# Minibinder design against a DUF1795 domain protein

The target is a DUF1795 domain-containing protein from Bacteroidota; the sequence used may be a single domain of it.

Target sequence: MMAQVKFTSPLGNFKATFPGTPEYSNSDVDISDGTTKLHMFLFTSDAGHVYLSACANYPDSYLSSESDRNTFLENAVEGFFGELAIAPGNRVNVKSGKYKGLEYRGQNETYSVIYRVYIAKNTVFQIGILSNGGYIDAKSAKAFFKSFKITI

Starting binder (91 residues): MGEKLRILFKKLKEELEKHPEESEEEKKKLELAFLNAYIALVVITKLAGASEEEQEELMEEYFDLMIKRHYEGTSETVLEFLERKEKEEKQ

Modelled complex:
């Protein structure tokens, strides 16, 4: 039996309920217009699902206009799904409080994925569940994504 | 893993300097594609039970292939790369 864990990011920027305690890692990344730190919170369930919450702050030059923000969101989706060899399904507009995001779902012979990306101020959040060889249970997915709150 | 990603992005920046014909917009797009590829690879290898050391080794090799993919037009995905590596380990 897997215990639900009400997790508060040590960065103070999100809360979410994972089906167990996520592992945390971070990486510094030098990018064209500055530096960011990619924070990743991952939990792998016994059912073969990875629950992901990742975030990074980006310089204003990446996110200063609505057009820049939309391009960033589209590029994130294309990059993530392209590397999985999964065609993303229909875009669904979602929210975490006042912060807008996009949700995509998809699958191939190997994986099923539910993926969201949000921009809150200069922070990009990437949230998802990936399953190896099985469907992602709709109730479990709804519970995870409903629990996710951006707190900045 | 944090030290590895920083090193890999340093290599990417050095490669970008060899291509001054690319616009700043193109460079930013490529950086974000690499970051998302990194996230995807970490998740997939975690599902497969890879150790942190195994993930770091795969990341370095895959970043080199991503650079080749971008400039030479090859199209190997993370899934195809991992399948190829699995076959190589069984020899």
């Amino acid at each position: 039996m897997m215990a639900q864990v009400k997790f508060t990011s040590p960065l103070g920027n999100f809360k979410a309920t994972f089906p167990g305690t996520p592992e945390y890692s971070n990486s510094d990344v030098d990018i064209s217009d500055g530096t960011t730190k990619l924070h990743m919170f991952l939990f792998t369930s016994d059912a073969g699902h990875v629950y992901l919450s990742a975030c990074a702050n980006y310089p204003d030059s990446y996110l200063s206009s609505e057009s820049d923000r939309n391009t960033f969101l589209e590029n994130a989706v294309e990059g993530f799904f392209g590397e999985l060899a999964i065609a993303p399904g229909n875009r669904v507009n979602v929210k975490s409080g006042k912060y807008k995001g996009l949700e995509y779902r998809g699958q191939n012979e190997t994986y099923s994925v539910i993926y969201r990306v949000y921009i809150a101020k200069n922070t990009v959040f990437q949230i998802g569940i990936l399953s190896n060889g099985g469907y992602i249970d709709a109730k479990s997915a709804k519970a995870f994504f409903k629990s996710f709150k951006i707190t900045i | 893993m944090g030290e590895k990603l920083r090193i890999l992005f340093k290599k990417l920046k050095e490669e970008l300097e060899k291509h001054p014909e690319e616009s700043e917009e193109e460079k930013k797009k490529l950086e974000l594609a690499f970051l998302n590829a990194y996230i995807a690879l970490v998740v997939i290898t975690k599902l497969a039970g890879a150790s942190e050391e195994e993930q770091e080794e795969l990341m370095e090799e895959y970043f080199d292939l991503m650079i080749k993919r971008h400039y030479e037009g090859t199209s190997e995905t993370v899934l195809e790369f991992l399948e190829r590596k699995e076959k190589e380990e069984k020899q």

The target's site comprises a sheet face (including V29, L38, M40, V50 and L130), an adjacent helical surface (including F72, A76, F80 and E83) and surrounding loops. All structures and binding effects here come from computational prediction, not measurement. Each mutant is built on and compared with the parent, the best design so far.

## K28E/K46G/R69K

Binder K28, K46 and R69 form salt bridges with target D33, E23 and E83 respectively, and K28 also rests on target Y62. The mutant is predicted to impair binding and is dropped. Binder E28 still meets target Y62, but G46 and K69 have no stable partner. The lost bridges may explain the decline, though their contributions cannot be separated.

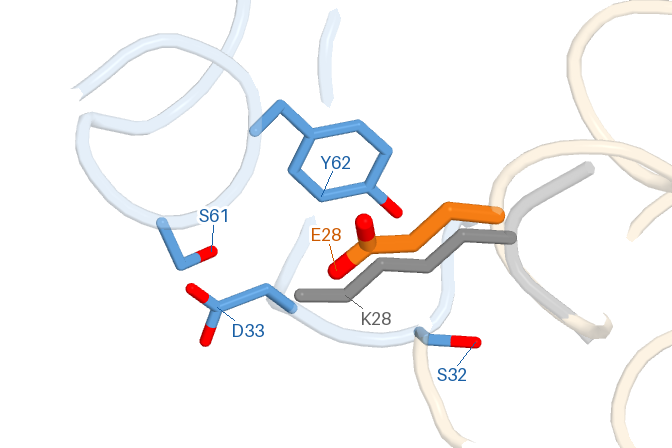
K28E near target D33 and Y62, with the old side chain gray, the new one orange and target residues blue. Dashes in these pictures mark polar contacts in a single prediction; the discussion ignores those that don't recur across predictions.

## V43M/K46A

Binder V43 lies against target V50 and L130, while K46 pairs with target E23. Predicted affinity is higher, and this mutant becomes the parent. Binder M43 additionally reaches target L52 and F80, whereas A46 only grazes the sheet. Methionine probably fills the hydrophobic space better, but neither change is tested alone.

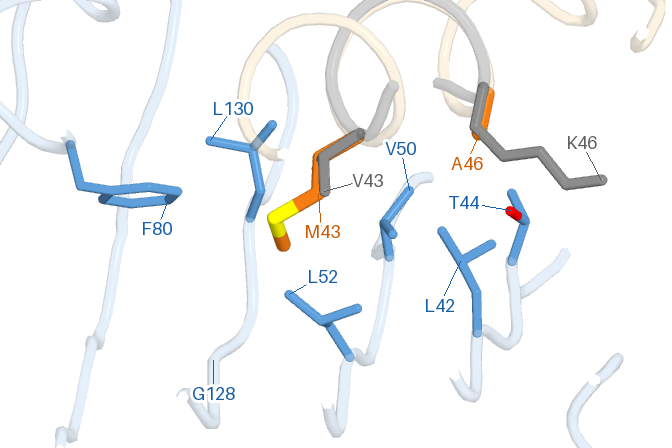
V43M/K46A among target L42, T44, V50, L52, F80 and L130.

## E31V/A37H

Binder E31 contacts target I31 and hydrogen-bonds to target S32 and Y62; binder A37 touches target E83. The mutant is inferior by the score. Binder V31 keeps only the I31 contact, while H37 meets target G79 and hydrogen-bonds to target E83. Lost polar bonds at position 31 or added bulk at 37 could be responsible.

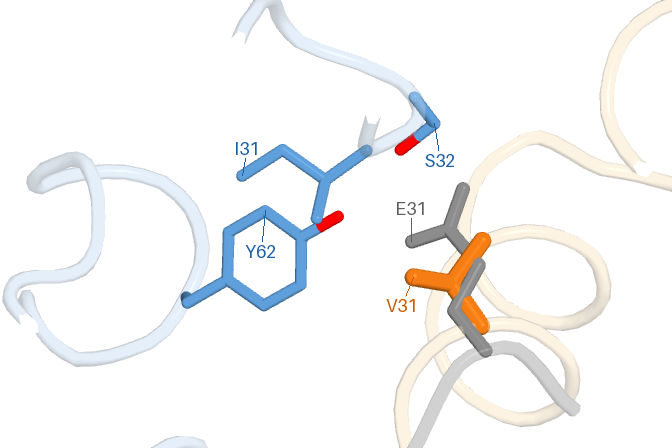
E31V beside target I31, S32 and Y62.

## K28I/K29A/I39V

In the parent, K28 touches target Y62 and bonds to the backbone of target S61, K29 contacts target N75, and I39 contacts target F80. These changes are expected to reduce affinity. Binder I28 loses the hydrogen bond and A29 scarcely reaches N75, although V39 adds target L38, M40, L52 and Q126. The wider contact apparently fails to offset losing the lysines.

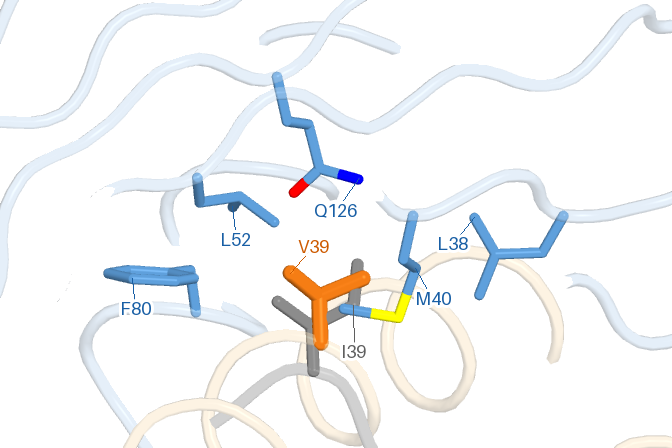
I39V among target L38, M40, L52, F80 and Q126.

## K27L/K28Y/E31L

Binder K27 skims target S32, K28 bonds to target S61, and E31 bonds to target S32 and Y62. The combination is predicted to be neutral, so the parent stays. Binder L27 has no lasting contact, Y28 lies against target I31, Y58, P59 and Y62, and L31 meets target Y58. Hydrophobic packing may compensate for the missing hydrogen bonds.

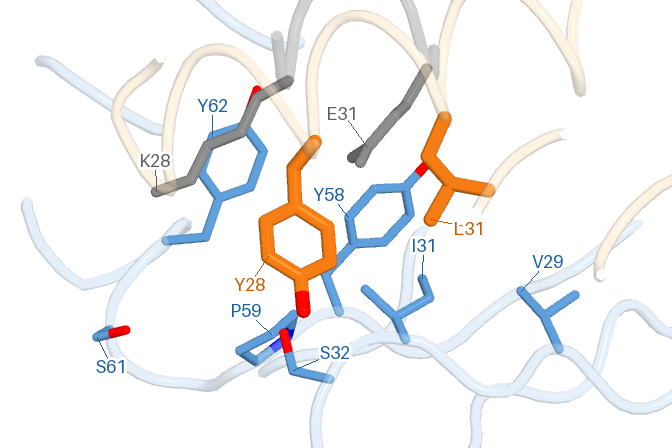
K28Y/E31L near target I31, S32, Y58, P59 and Y62.

## N36F

Binder N36 sits against target G79 and hydrogen-bonds to target Q126. Predicted affinity is about the same, and the change is not kept. The ring spreads over target F72, N75, A76, G79 and Q126, seemingly trading the hydrogen bond for packing of similar value.

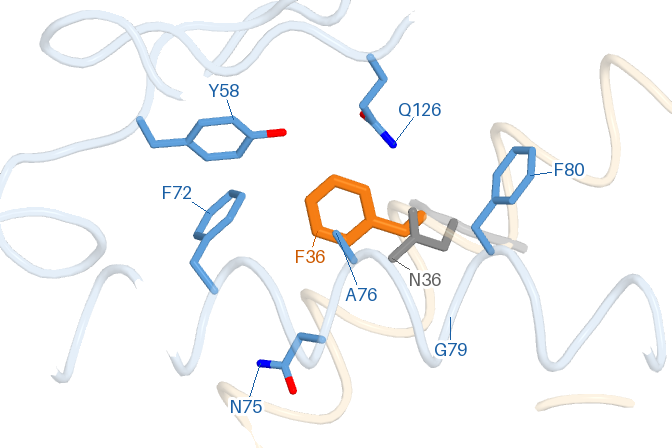
N36F beside target F72, N75, A76, G79 and Q126.

## K10F

Binder K10, in helix 1, only brushes target D30. The mutant is level with the parent by the score and is set aside. Phenylalanine makes equally marginal contact, which probably explains the lack of effect.

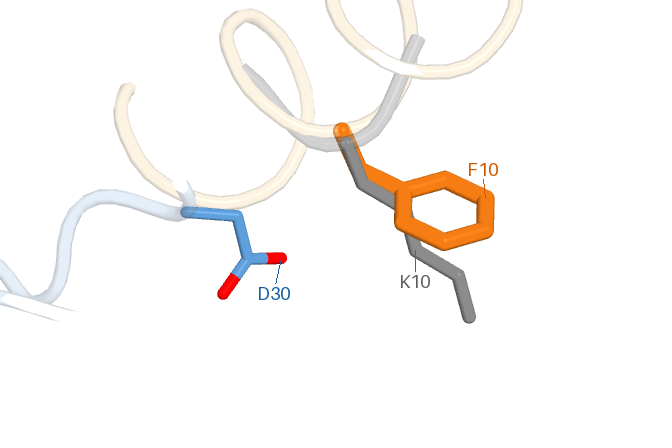
K10F near target D30.

## N36Q

The parent still has N36 in helix 2, facing target G79 and Q126. Glutamine is predicted to improve binding and is carried forward. It hydrogen-bonds to target Y115, Q126 and the A76 backbone, and contacts target G79 and F80. The extra methylene likely brings the amide within reach of more partners, forming bonds that phenylalanine cannot.

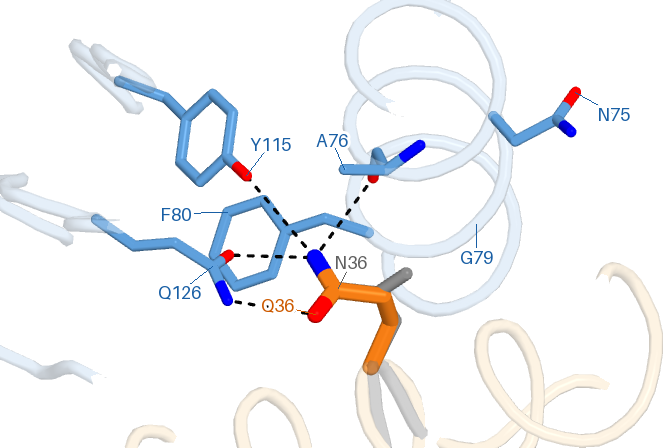
N36Q among target A76, G79, F80, Y115 and Q126.

## R6K/F9V/L32P

Binder R6 contacts target D28, including a bond between backbones. Binder F9 covers target V29 and D30, and L32 meets target F72, N75 and A76. The mutant is predicted to be strongly deleterious. Binder K6 loses the backbone bond, V9 retains only target V29, and P32 only target F72. Proline probably distorts helix 2, though the other changes may contribute.

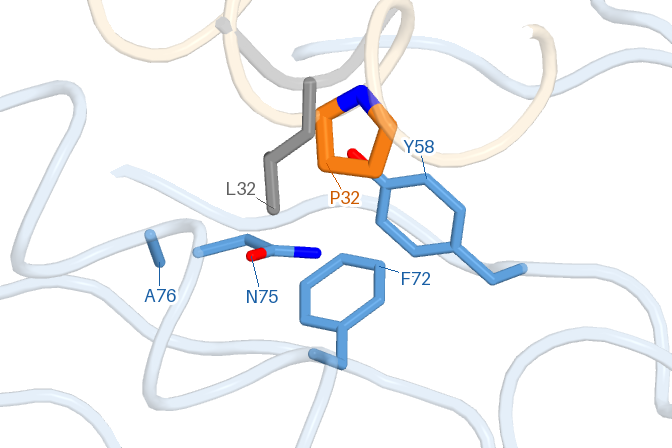
L32P near target Y58, F72, N75 and A76.

## R6E/L65V/L79K

Binder R6 lies on target D28, and L65 has no persistent target contact. Binder L79, in helix 4, touches target L84 and Y111 and shares a backbone bond with target E83. The mutant is expected to enhance affinity and becomes the parent. Binder K79 preserves those contacts, reaches target N108 and forms a salt bridge with target E109. That bridge is a plausible but unisolated cause, since V65 stays off the interface and E6 faces like charges at target D28 and D30.

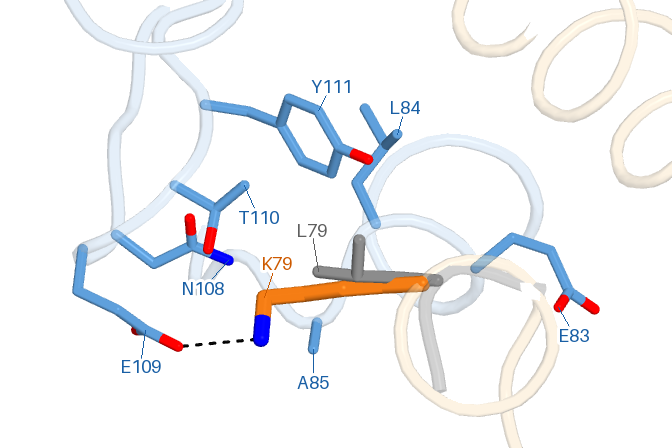
L79K beside target E83, L84, N108, E109 and Y111.

## A37P

Binder A37 touches target E83 from the middle of helix 2. Predicted affinity is far lower with proline. The local contact survives, but binder K29 loses target N75 and its salt bridge to target E78. Lacking a backbone NH, proline likely disturbs the main binding helix.

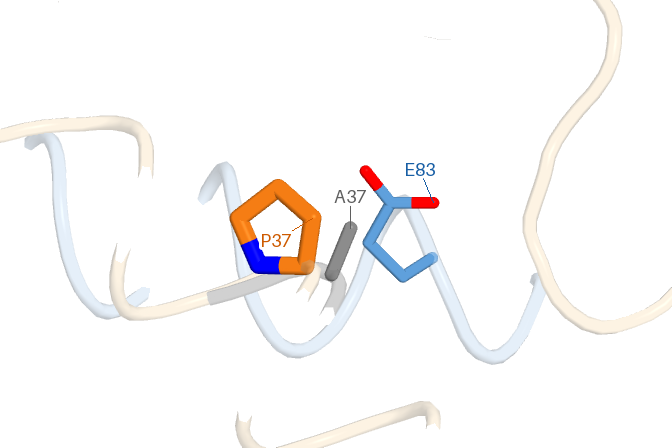
A37P next to target E83.

## E31N/L47I/V78S

Binder E31 bonds to target S32 and Y62, L47 nestles among target G48, H49, V50, L130 and N132, and V78 bonds through its backbone to target E83. The mutant is greatly inferior by the score. The binder docks differently, with N31 and S78 disengaged and I47 against target V29, L38 and F72. Altering several separate anchors may undermine the original arrangement.

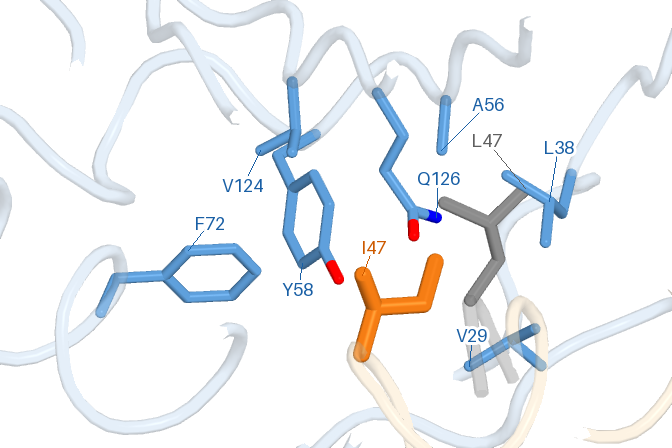
L47I near target V29, L38 and F72, with the old binder superimposed on the new pose.

## E24D/V42K

Binder E24 lies near the like charge of target D33, and V42 rests on target M40. The pair is predicted to impair binding. Binder D24 makes no stable contact, K42 touches target M40 and L42, and binder V78 loses its bonds to target E83. A charge may be poorly suited to this hydrophobic patch.

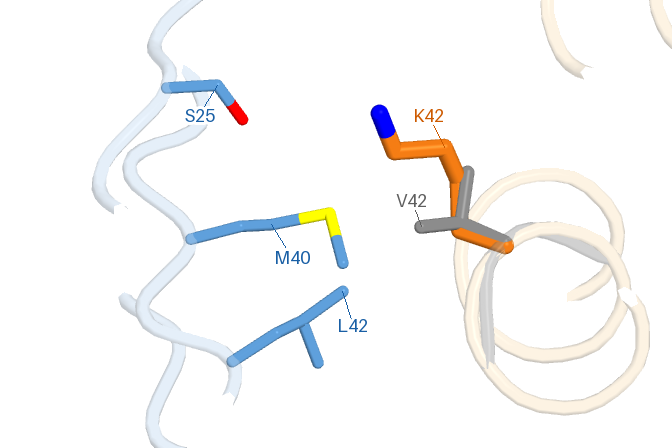
V42K beside target S25, M40 and L42.

## K10D

In the current parent, K10 contacts target D30. Aspartate is expected to reduce affinity sharply. The contact disappears and the binder shifts. Because phenylalanine is tolerated in an earlier parent, repulsion from target D28 and D30, perhaps compounded by binder E6, seems likelier than a strict need for lysine.

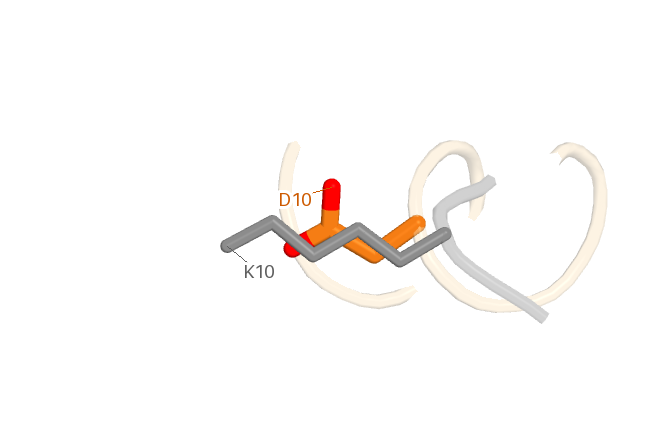
K10D, with the old binder superimposed on the new pose.

## Y38F/L47F

Binder Y38 lies on target L38 and M40, while L47 sits by target V50 and L130. Predicted affinity is much lower. The binder adopts another orientation, placing F38 on target L84 and F47 against target L38, A56, A76, V124 and Q126. Both mutants that replace L47 dock differently, suggesting that leucine's shape matters, although each carries other changes.

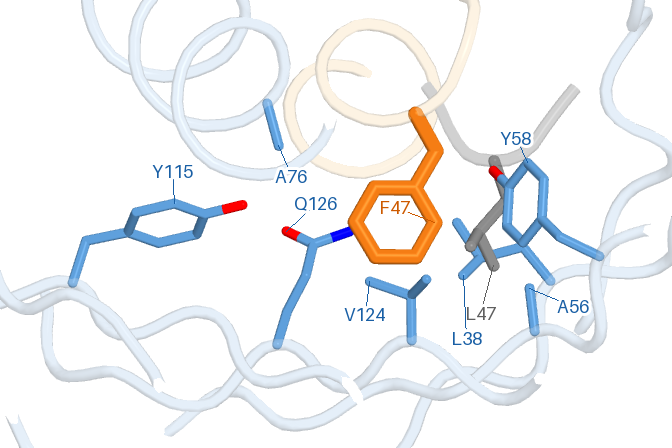
L47F near target L38, A56, A76, V124 and Q126, with the old binder superimposed on the new pose.

## A40M

Binder A40 faces target F80. The change is predicted to be deleterious. Methionine adds target E83 and L84, but binder I39 loses target F80 and K79 loses target N108. The longer side chain may crowd an already close fit.

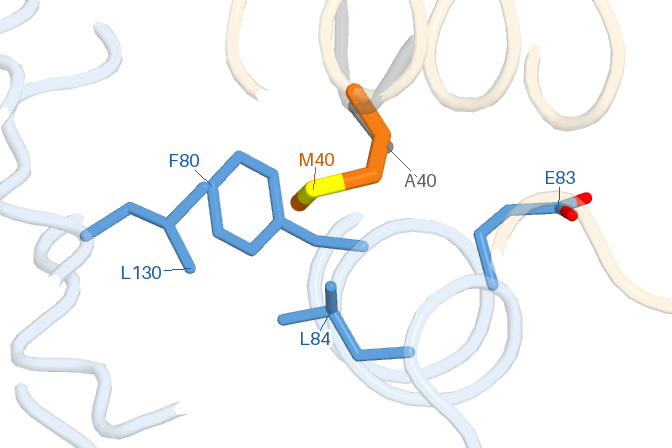
A40M among target F80, E83, L84 and L130.

## Final design: R6E/N36Q/V43M/K46A/L65V/L79K

The best design is far superior to the start by the score, and its interface is predicted with confidence.

Final sequence: MGEKLEILFKKLKEELEKHPEESEEEKKKLELAFLQAYIALVMITALAGASEEEQEELMEEYFDVMIKRHYEGTSETVKEFLERKEKEEKQ

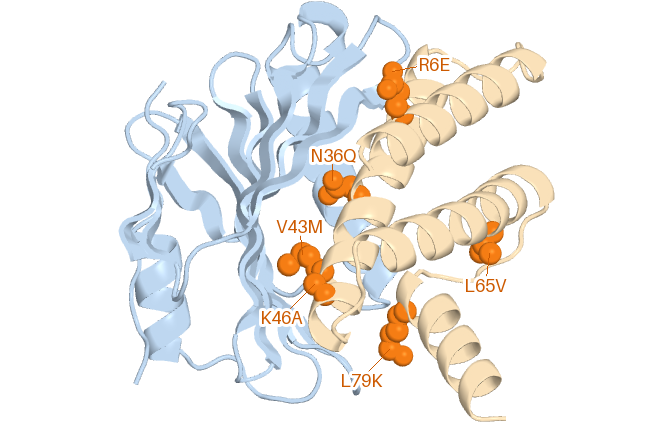
The final complex, with the target pale blue, the binder pale orange and side chains that differ from the start as orange spheres.

## What this target wants from a binder

The predictions favor an unbroken helix 2 that lays hydrophobic L32, L35, Y38, I39, V42, M43, I44 and L47 across the site, with a small alanine at 40. The clearest single gain is binder Q36, whose amide reaches target Y115, Q126 and the A76 backbone. A long hydrophobic residue at 43 and a lysine at 79, near target E109, also appear favorable, though only tested alongside other changes.

At the edges, binder L5 and F9 cover target V29, and binder Y62, R69 and the backbone of 78 and 79 hold target E83. Binder positions 28 and 31 accept either hydrogen-bonding residues or a tyrosine and leucine pair.

The predictions disfavor proline in helix 2, bulk at 40 and aspartate at 10, and, less certainly, lysine at 42 or replacement of L47. Added contacts alone do not ensure higher predicted affinity.